Side-chain changes in a minibinder against UPF0250 protein Thpro_021183

The target was the UPF0250 protein Thpro_021183 from Pseudomonadota, possibly a single domain of it.

Target sequence: MSDREQDGAETSFEFPCRFPIKVFGPAVPEFRGRVLALIREHAATVDDDAVRENLSRGGRYLSLTVTIEATDRAQLDAIYRALTACELVTMAL

Starting binder sequence: QNFFIDLDPKESLKMLREALKQYKEILEEKGSPFAPYFYKRLISALKKLRPASASGLIRLANIDPSGMSKEEKKELKELFDFIISEFDADQ

Computed backbone of the complex, before any changes:
Amino acid sequence: MSDREQDGAETSFEFPCRFPIKVFGPAVPEFRGRVLALIREHAATVDDDAVRENLSRGGRYLSLTVTIEATDRAQLDAIYRALTACELVTMAL
Amino acid sequence: QNFFIDLDPKESLKMLREALKQYKEILEEKGSPFAPYFYKRLISALKKLRPASASGLIRLANIDPSGMSKEEKKELKELFDFIISEFDADQ
Repeated sequence: MSDREQDGAETSFEFPCRFPIKVFGPAVPEFRGRVLALIREHAATVDDDAVRENLSRGGRYLSLTVTIEATDRAQLDAIYRALTACELVTMAL
Repeated sequence: QNFFIDLDPKESLKMLREALKQYKEILEEKGSPFAPYFYKRLISALKKLRPASASGLIRLANIDPSGMSKEEKKELKELFDFIISEFDADQ
């Protein structure tokens, strides 16, 4: 990596970092557990205290904000790939 | 292939938030001359954040809002409002 600061305007991932993963899906009881299981496959130290959960005003959707200590880009890519493959996940941001 | 491409997380989320906010405004306006432009920007932002495996959401967002049922529009607006409010709370 001869000159990493010149590969474009998007150079600013510095790992490790705290990264808030936001996951949206239907308001069903299985949502929280399924999402956490997927994230924990790639981020071993996520406890329940690191999770913020909210309900949409109309009650149709849940959100989970799961803050992890992200170690590298490959870890984040793997997490987002797993989340988007999950049928209960409407959107992961 | 990189699923979380070249954008830092905060900048990517900011771009998506702005696109969703503009899309919600288009859903509420009739005949806006900016609707096709905003729709293209939303799709571009989603493709950058969620490559091929997010294609279902991207296809839904590609649908002309005038072709959606009233209930489909209501469900989509609730989702976008919720996403925007989650990012506003992080400010």

Every structure and effect described here came from computed predictions, not from measurement.

The first design changed Pro51 to Tyr and Ser53 to Val in a binder loop. Binding was predicted to worsen relative to the starting binder, which served as the baseline. Neither residue at position 51 held a steady contact. Ser53 had grazed target Thr84, whereas Val53 lay against target Leu93, and the pose shifted, with binder Ser55 now meeting Thr84. Losing a hydroxyl near that threonine may have mattered, but the substitutions were not separated.

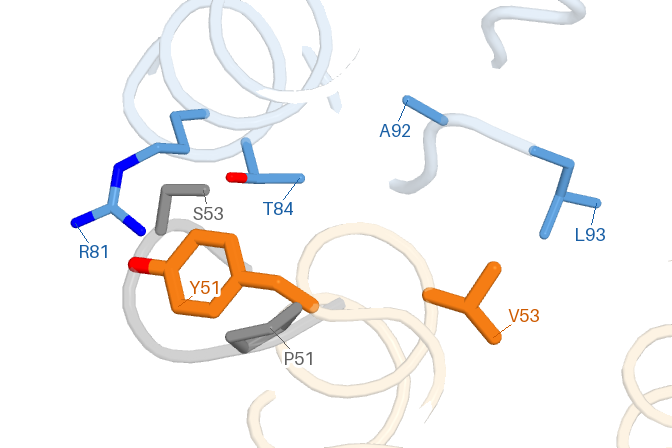
Ser53 to Val and Pro51 to Tyr near target Arg81, Thr84, Ala92 and Leu93, with the old binder laid onto the new pose, old side chains gray, new ones orange and target residues blue. Dashes in these pictures mark polar contacts in a single prediction; the text follows the consensus of the predictions, so the two can differ.

A design combining Pro51 to Tyr with Glu78 to Asp was built from the baseline and was predicted to be a far weaker binder. In the binder's fourth helix, Glu78 had hydrogen bonded to target Ser56 and the backbone of Gly58, Gly59 and Arg60, while forming a salt bridge with Arg60. The variant could not be placed reliably. Aspartate, one carbon shorter, plausibly fell short of this target loop.

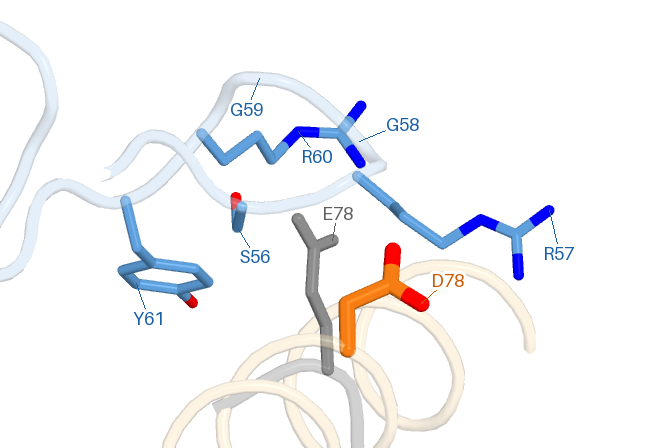
Glu78 to Asp beside target residues Ser56 through Tyr61.

With Ser53 to Val and Glu75 to Asp, the complex was expected to form less readily. Binder Asp75 kept the glutamate's packing against target Arg60 and its backbone hydrogen bond to Tyr61, and added a salt bridge to Arg60. Val53 again met target Leu93, and binder Arg59 and Leu60 gained contacts too. These gains did not explain the decline, although its recurrence with Val53 cast suspicion on that residue.

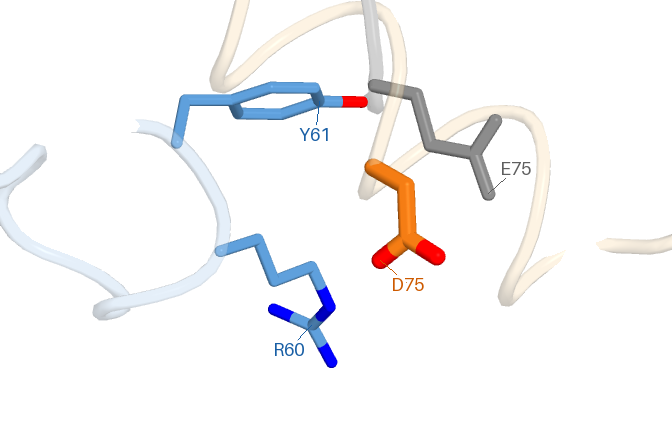
Glu75 to Asp beside target Arg60 and Tyr61.

Binding with Glu86 to His and Phe87 to Val was predicted to worsen sharply. Both sat late in the fourth helix, over the target's strands. Glu86 had hydrogen bonded to target Asn54 and Ser63, and Phe87 had rested on target Lys22 and Leu93. No dependable pose emerged. Histidine may have been unable to reproduce the carboxylate's bonds, though the shorter valine could also have contributed.

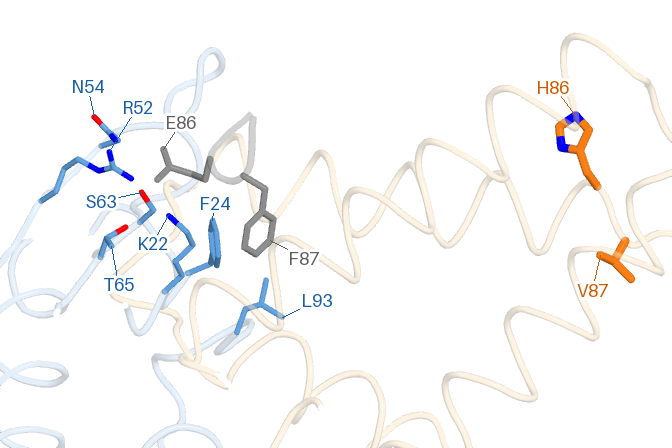
Glu86 to His and Phe87 to Val, laid onto the earlier pose, near target Lys22, Phe24, Asn54, Ser63 and Leu93.

The next design carried Glu78 to Asp alone and was modelled as a weaker binder than the baseline. Its position on the target was uncertain. Because the charge was unchanged, the loss suggested that reach mattered: the carboxylate probably needed glutamate's length to meet both the target loop's backbone and the side chain of target Arg60.

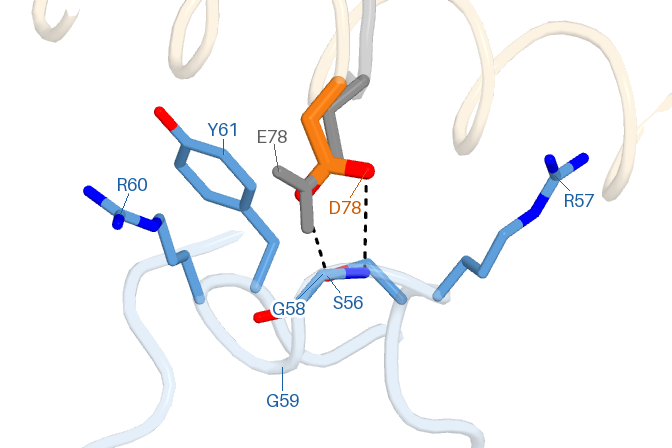
Glu78 to Asp with target Ser56, Gly58, Gly59 and Arg60.

When the binder underwent Phe82 to Ala, its complex was predicted to form far less readily. From the middle of the fourth helix, Phe82 had covered a patch made of target Phe24, Asn54 through Ser56, and Tyr61 through Ser63. The alanine variant found no convincing placement, probably because a methyl group left most of that surface unfilled.

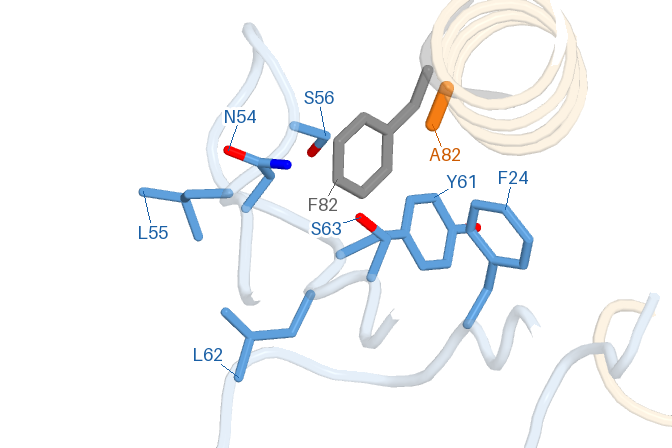
Phe82 to Ala among target Phe24, Asn54, Leu55, Tyr61 and Ser63.

Predicted binding with Leu13 to Ala held about level, and the baseline was kept. Neither side chain at this position in the binder's first helix touched the target consistently, so the interface appeared to have little use for the leucine's bulk.

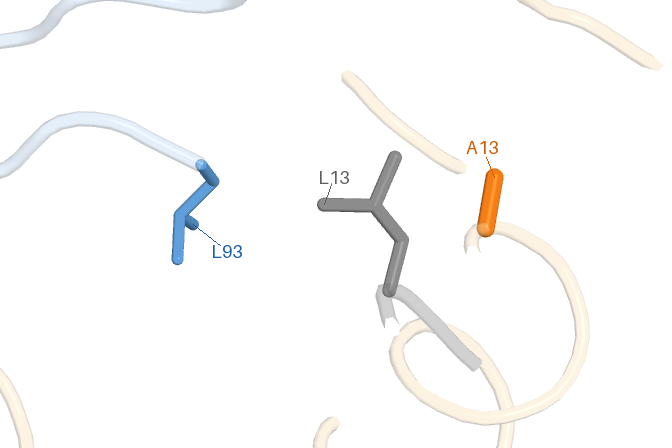
Leu13 to Ala, shown with target Leu93.

The design with Ile5 to Lys and Phe82 to Leu came out weaker than the baseline in the prediction. Binder position 5, in a loop, had no lasting contact before or after. Leu82 kept much of the phenylalanine's patch in a shifted pose, but no longer reached target Asn54 or Leu55. The cost could not be assigned to either the smaller side chain or the new charge.

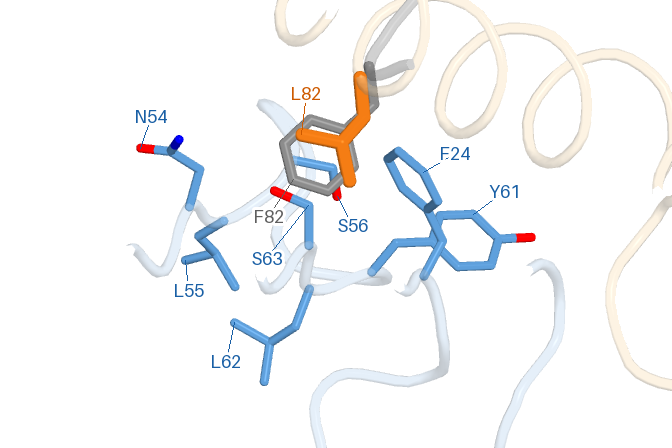
Phe82 to Leu among target Phe24, Asn54, Leu55, Tyr61 and Ser63.

After Glu71 to Asp, the complex was expected to form less readily. Glu71, early in the fourth helix, had made a salt bridge with target Arg60, whereas Asp71 had no stable partner. Binder Glu78 also lost its packing against Arg60, suggesting that the longer acid at position 71 had helped hold the arginine in place.

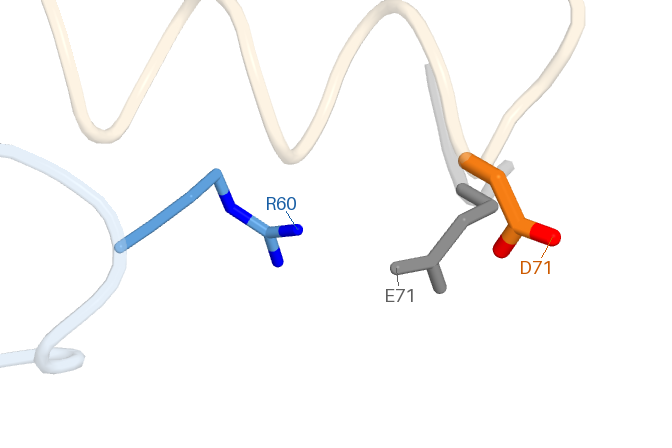
Glu71 to Asp beside target Arg60.

Binding with Ile83 to Gln was computed to be much worse. Binder Ile83 had nestled against target Phe24 and Met91, and the variant gave no trustworthy pose. A polar amide probably suited these nonpolar neighbors poorly, since burying it would strip away water without supplying replacement hydrogen bonds.

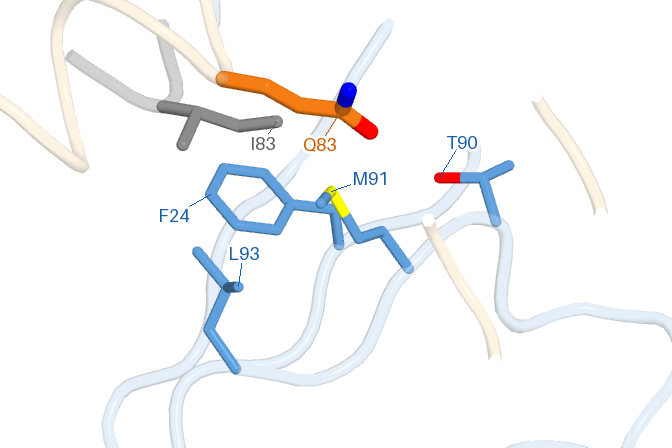
Ile83 to Gln near target Phe24, Thr90, Met91 and Leu93.

Glu75 to Gln and Glu78 to Gln were introduced together, giving a far weaker predicted binder. Both glutamates had lain against target Arg60, with Glu78 forming a salt bridge, and the new design had no reliable placement. Glutamine preserved length but removed charge, which pointed to a need for acid at this target loop without showing how the loss was shared.

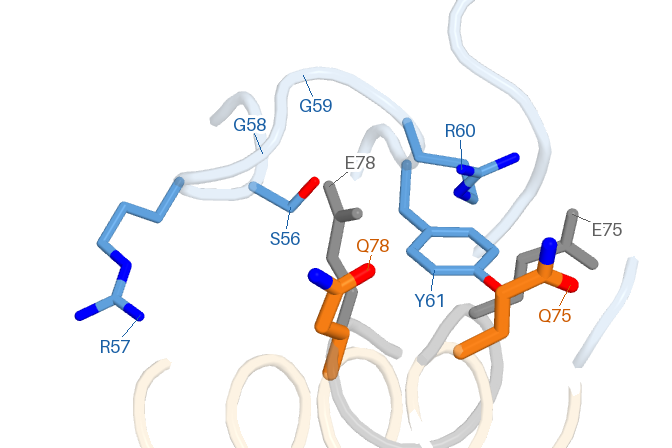
Glu78 to Gln and Glu75 to Gln beside target Ser56 through Tyr61.

With Leu7 to Glu and Glu78 to Gln, the complex was predicted to form much less readily. Leu7, in a binder loop, had only brushed target Phe13, while Glu78 had been closely bonded to the loop around target Arg60. The pose was again unresolved. Neutralizing position 78 seemed the likelier cause, although an effect of Glu7 could not be excluded.

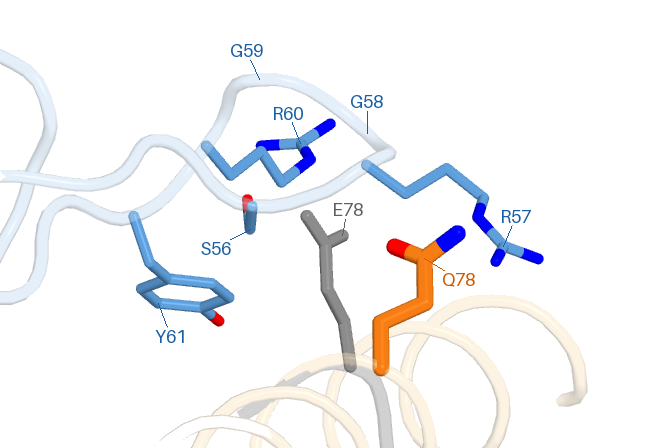
Glu78 to Gln with target Ser56, Gly58, Gly59 and Arg60.

Modelled binding with Arg50 to Pro and Phe82 to Leu stayed about the same, and neither substitution was adopted. In the binder loop, Arg50 had skimmed target Tyr80, Ala92 and Leu93. In the shifted pose, Pro50 met target Phe13 and binder Ser53 met target Tyr80. Leu82 again gave up target Asn54 and Leu55. Either leucine cost little, or the new loop contacts offset its cost.

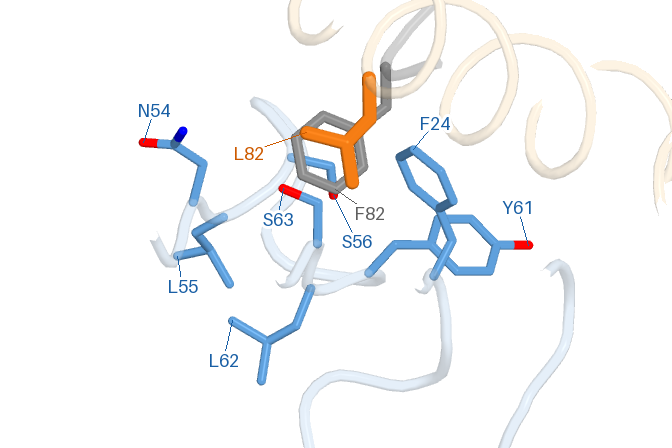
Phe82 to Leu with target Phe24, Asn54, Leu55, Ser56 and Tyr61.

The Phe87 to Met design was predicted to be the stronger binder, and it became the new baseline. Met87 stayed against target Leu93 but left Lys22, against which binder Glu86 now packed. Binder Leu46 also gained contact with target Met91. On the other hand, binder Pro9 left target Phe13, binder Asp90 lost its salt bridge to target Arg52, and binder Lys74 approached the similarly charged target Arg60. Flexible methionine may have let the helices settle better than the rigid ring had, though the mixed contact changes left this uncertain.

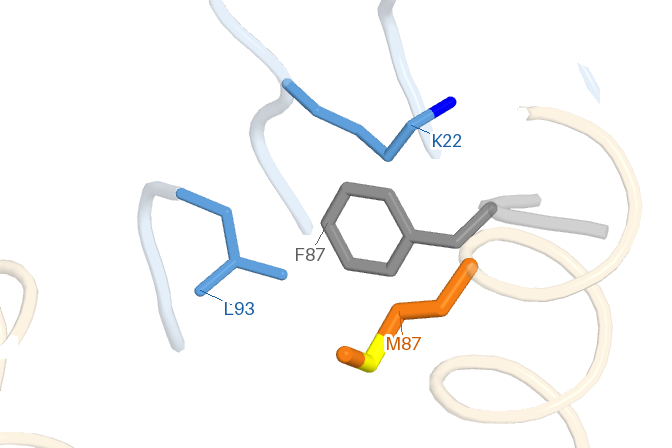
Phe87 to Met beside target Lys22 and Leu93.

When Ala52 to Val was added to this baseline, the complex was expected to form less readily. Binder Ala52 had sat against target Tyr80 and made a backbone hydrogen bond to target Thr84. Val52 lost both and touched target Met91 instead. The branched side chain was perhaps too bulky for the loop's close approach to the target helix.

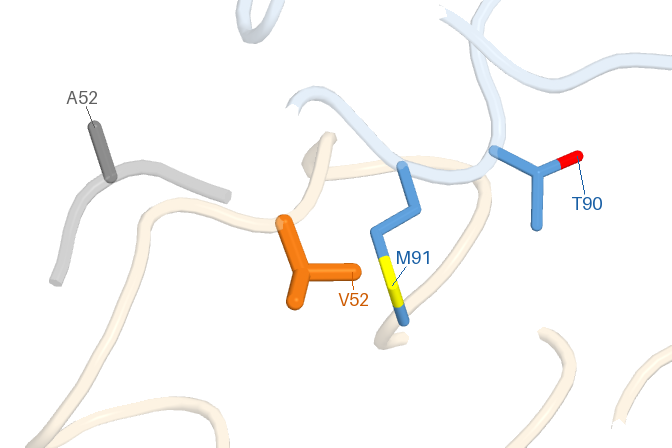
Ala52 to Val near target Thr90 and Met91, with the old binder laid onto the new pose.

Binding with Pro51 to Tyr and Phe82 to Leu was predicted to improve greatly, and both joined Met87 in the baseline. Pro51 had made no steady contact, but in a shifted pose Tyr51 lay among target Phe13, Phe19, Leu76 and Tyr80. Binder Ser53 gained a hydrogen bond to target Thr84, and Leu82 retained target Phe24, Ser56 and Tyr61 through Ser63. The gain came despite binder Arg50 nearing target Arg73 and binder Glu86 losing a salt bridge to target Lys22.

Seating a ring in that largely aromatic pocket was the likeliest explanation, though neither substitution was tested alone. Tyr51 had also appeared in two poorer designs, alongside Val53 or Asp78 and without Met87, so any benefit apparently depended on the surrounding sequence.

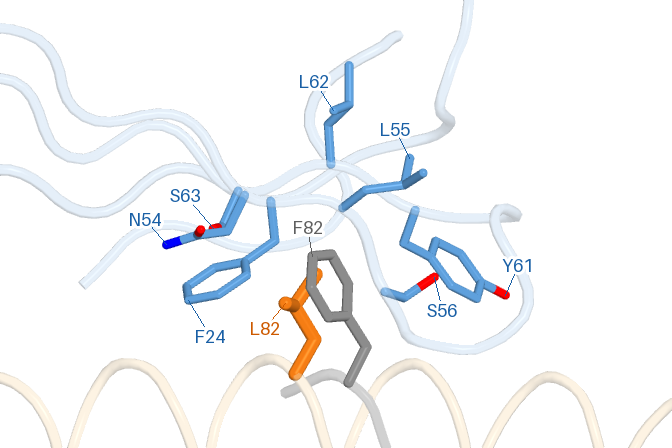
Phe82 to Leu among target Phe24, Ser56, Tyr61, Leu62 and Ser63.

A design with Tyr51 to Asn and Leu79 to Val was built from that baseline and was computed to bind far more weakly. Tyr51 had occupied the aromatic pocket, and Leu79, in the fourth helix, had leaned on target Tyr61. No credible pose remained. Small, polar asparagine probably could not replace the ring, but shortening position 79 may have cost packing as well.

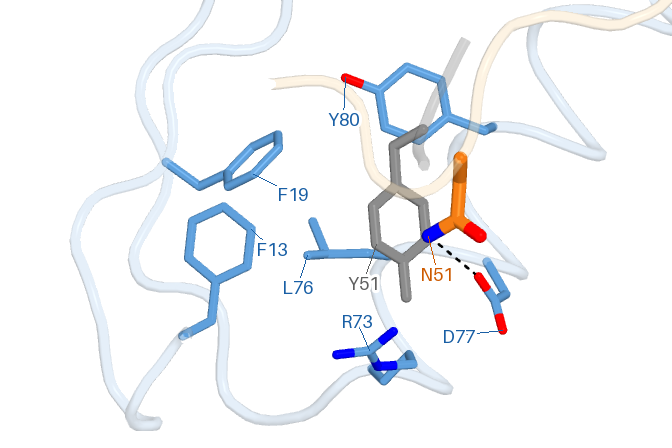
Tyr51 to Asn near target Phe13, Phe19, Leu76 and Tyr80.

The best design overall carried Pro51 to Tyr, Phe82 to Leu and Phe87 to Met. It was predicted to bind far better than the starting binder, and its interface was modelled with confidence.

Final binder sequence: QNFFIDLDPKESLKMLREALKQYKEILEEKGSPFAPYFYKRLISALKKLRYASASGLIRLANIDPSGMSKEEKKELKELFDLIISEMDADQ

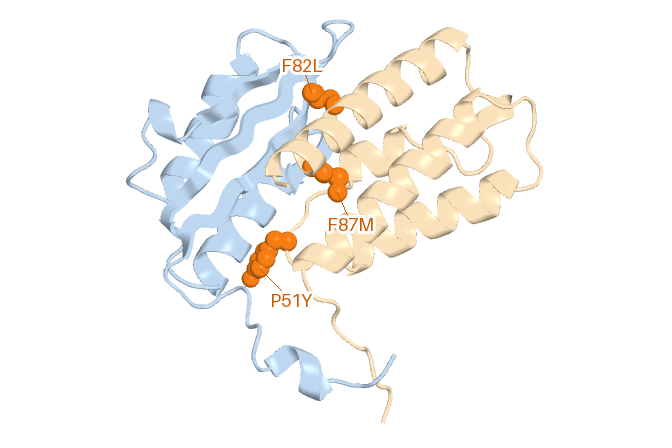
The whole final complex, with the target pale blue, the binder pale orange and the side chains that differ from the start as orange spheres.

Taken together, the predictions favored a helix that presented acids to the target's Ser56 to Arg60 loop and nonpolar side chains to the adjoining strands. Binder position 78 did best with both the length and the charge of glutamate, and position 71 also preferred glutamate to aspartate. Leu79, Leu82, Ile83 and Met87 formed the nonpolar face over target Tyr61, Phe24, Met91 and Leu93. Position 82 accepted phenylalanine or, in suitable company, leucine, while position 87 favored methionine over phenylalanine. At the helix's end, Glu86 bonded to target Arg52, Asn54 and Ser63, and Asp90 paired with target Lys22.

The predictions also favored a second anchor in the binder loop, with an aromatic residue at 51 facing target Phe13, Phe19, Leu76 and Tyr80, a small residue at 52, and serine at 53 beside target Thr84. Backbone hydrogen bonds from binder Ser53, Gly56 and Leu57 to the target strand at Ala92 and Thr90 accompanied this arrangement. The changes to avoid were shortening Glu71 or Glu78, trimming position 82 to alanine, making position 83 polar and placing valine at 52. On the less direct evidence of paired substitutions, the predictions also disfavored a neutral residue at 78, valine at 53, His86 with Val87, and Asn51 with Val79.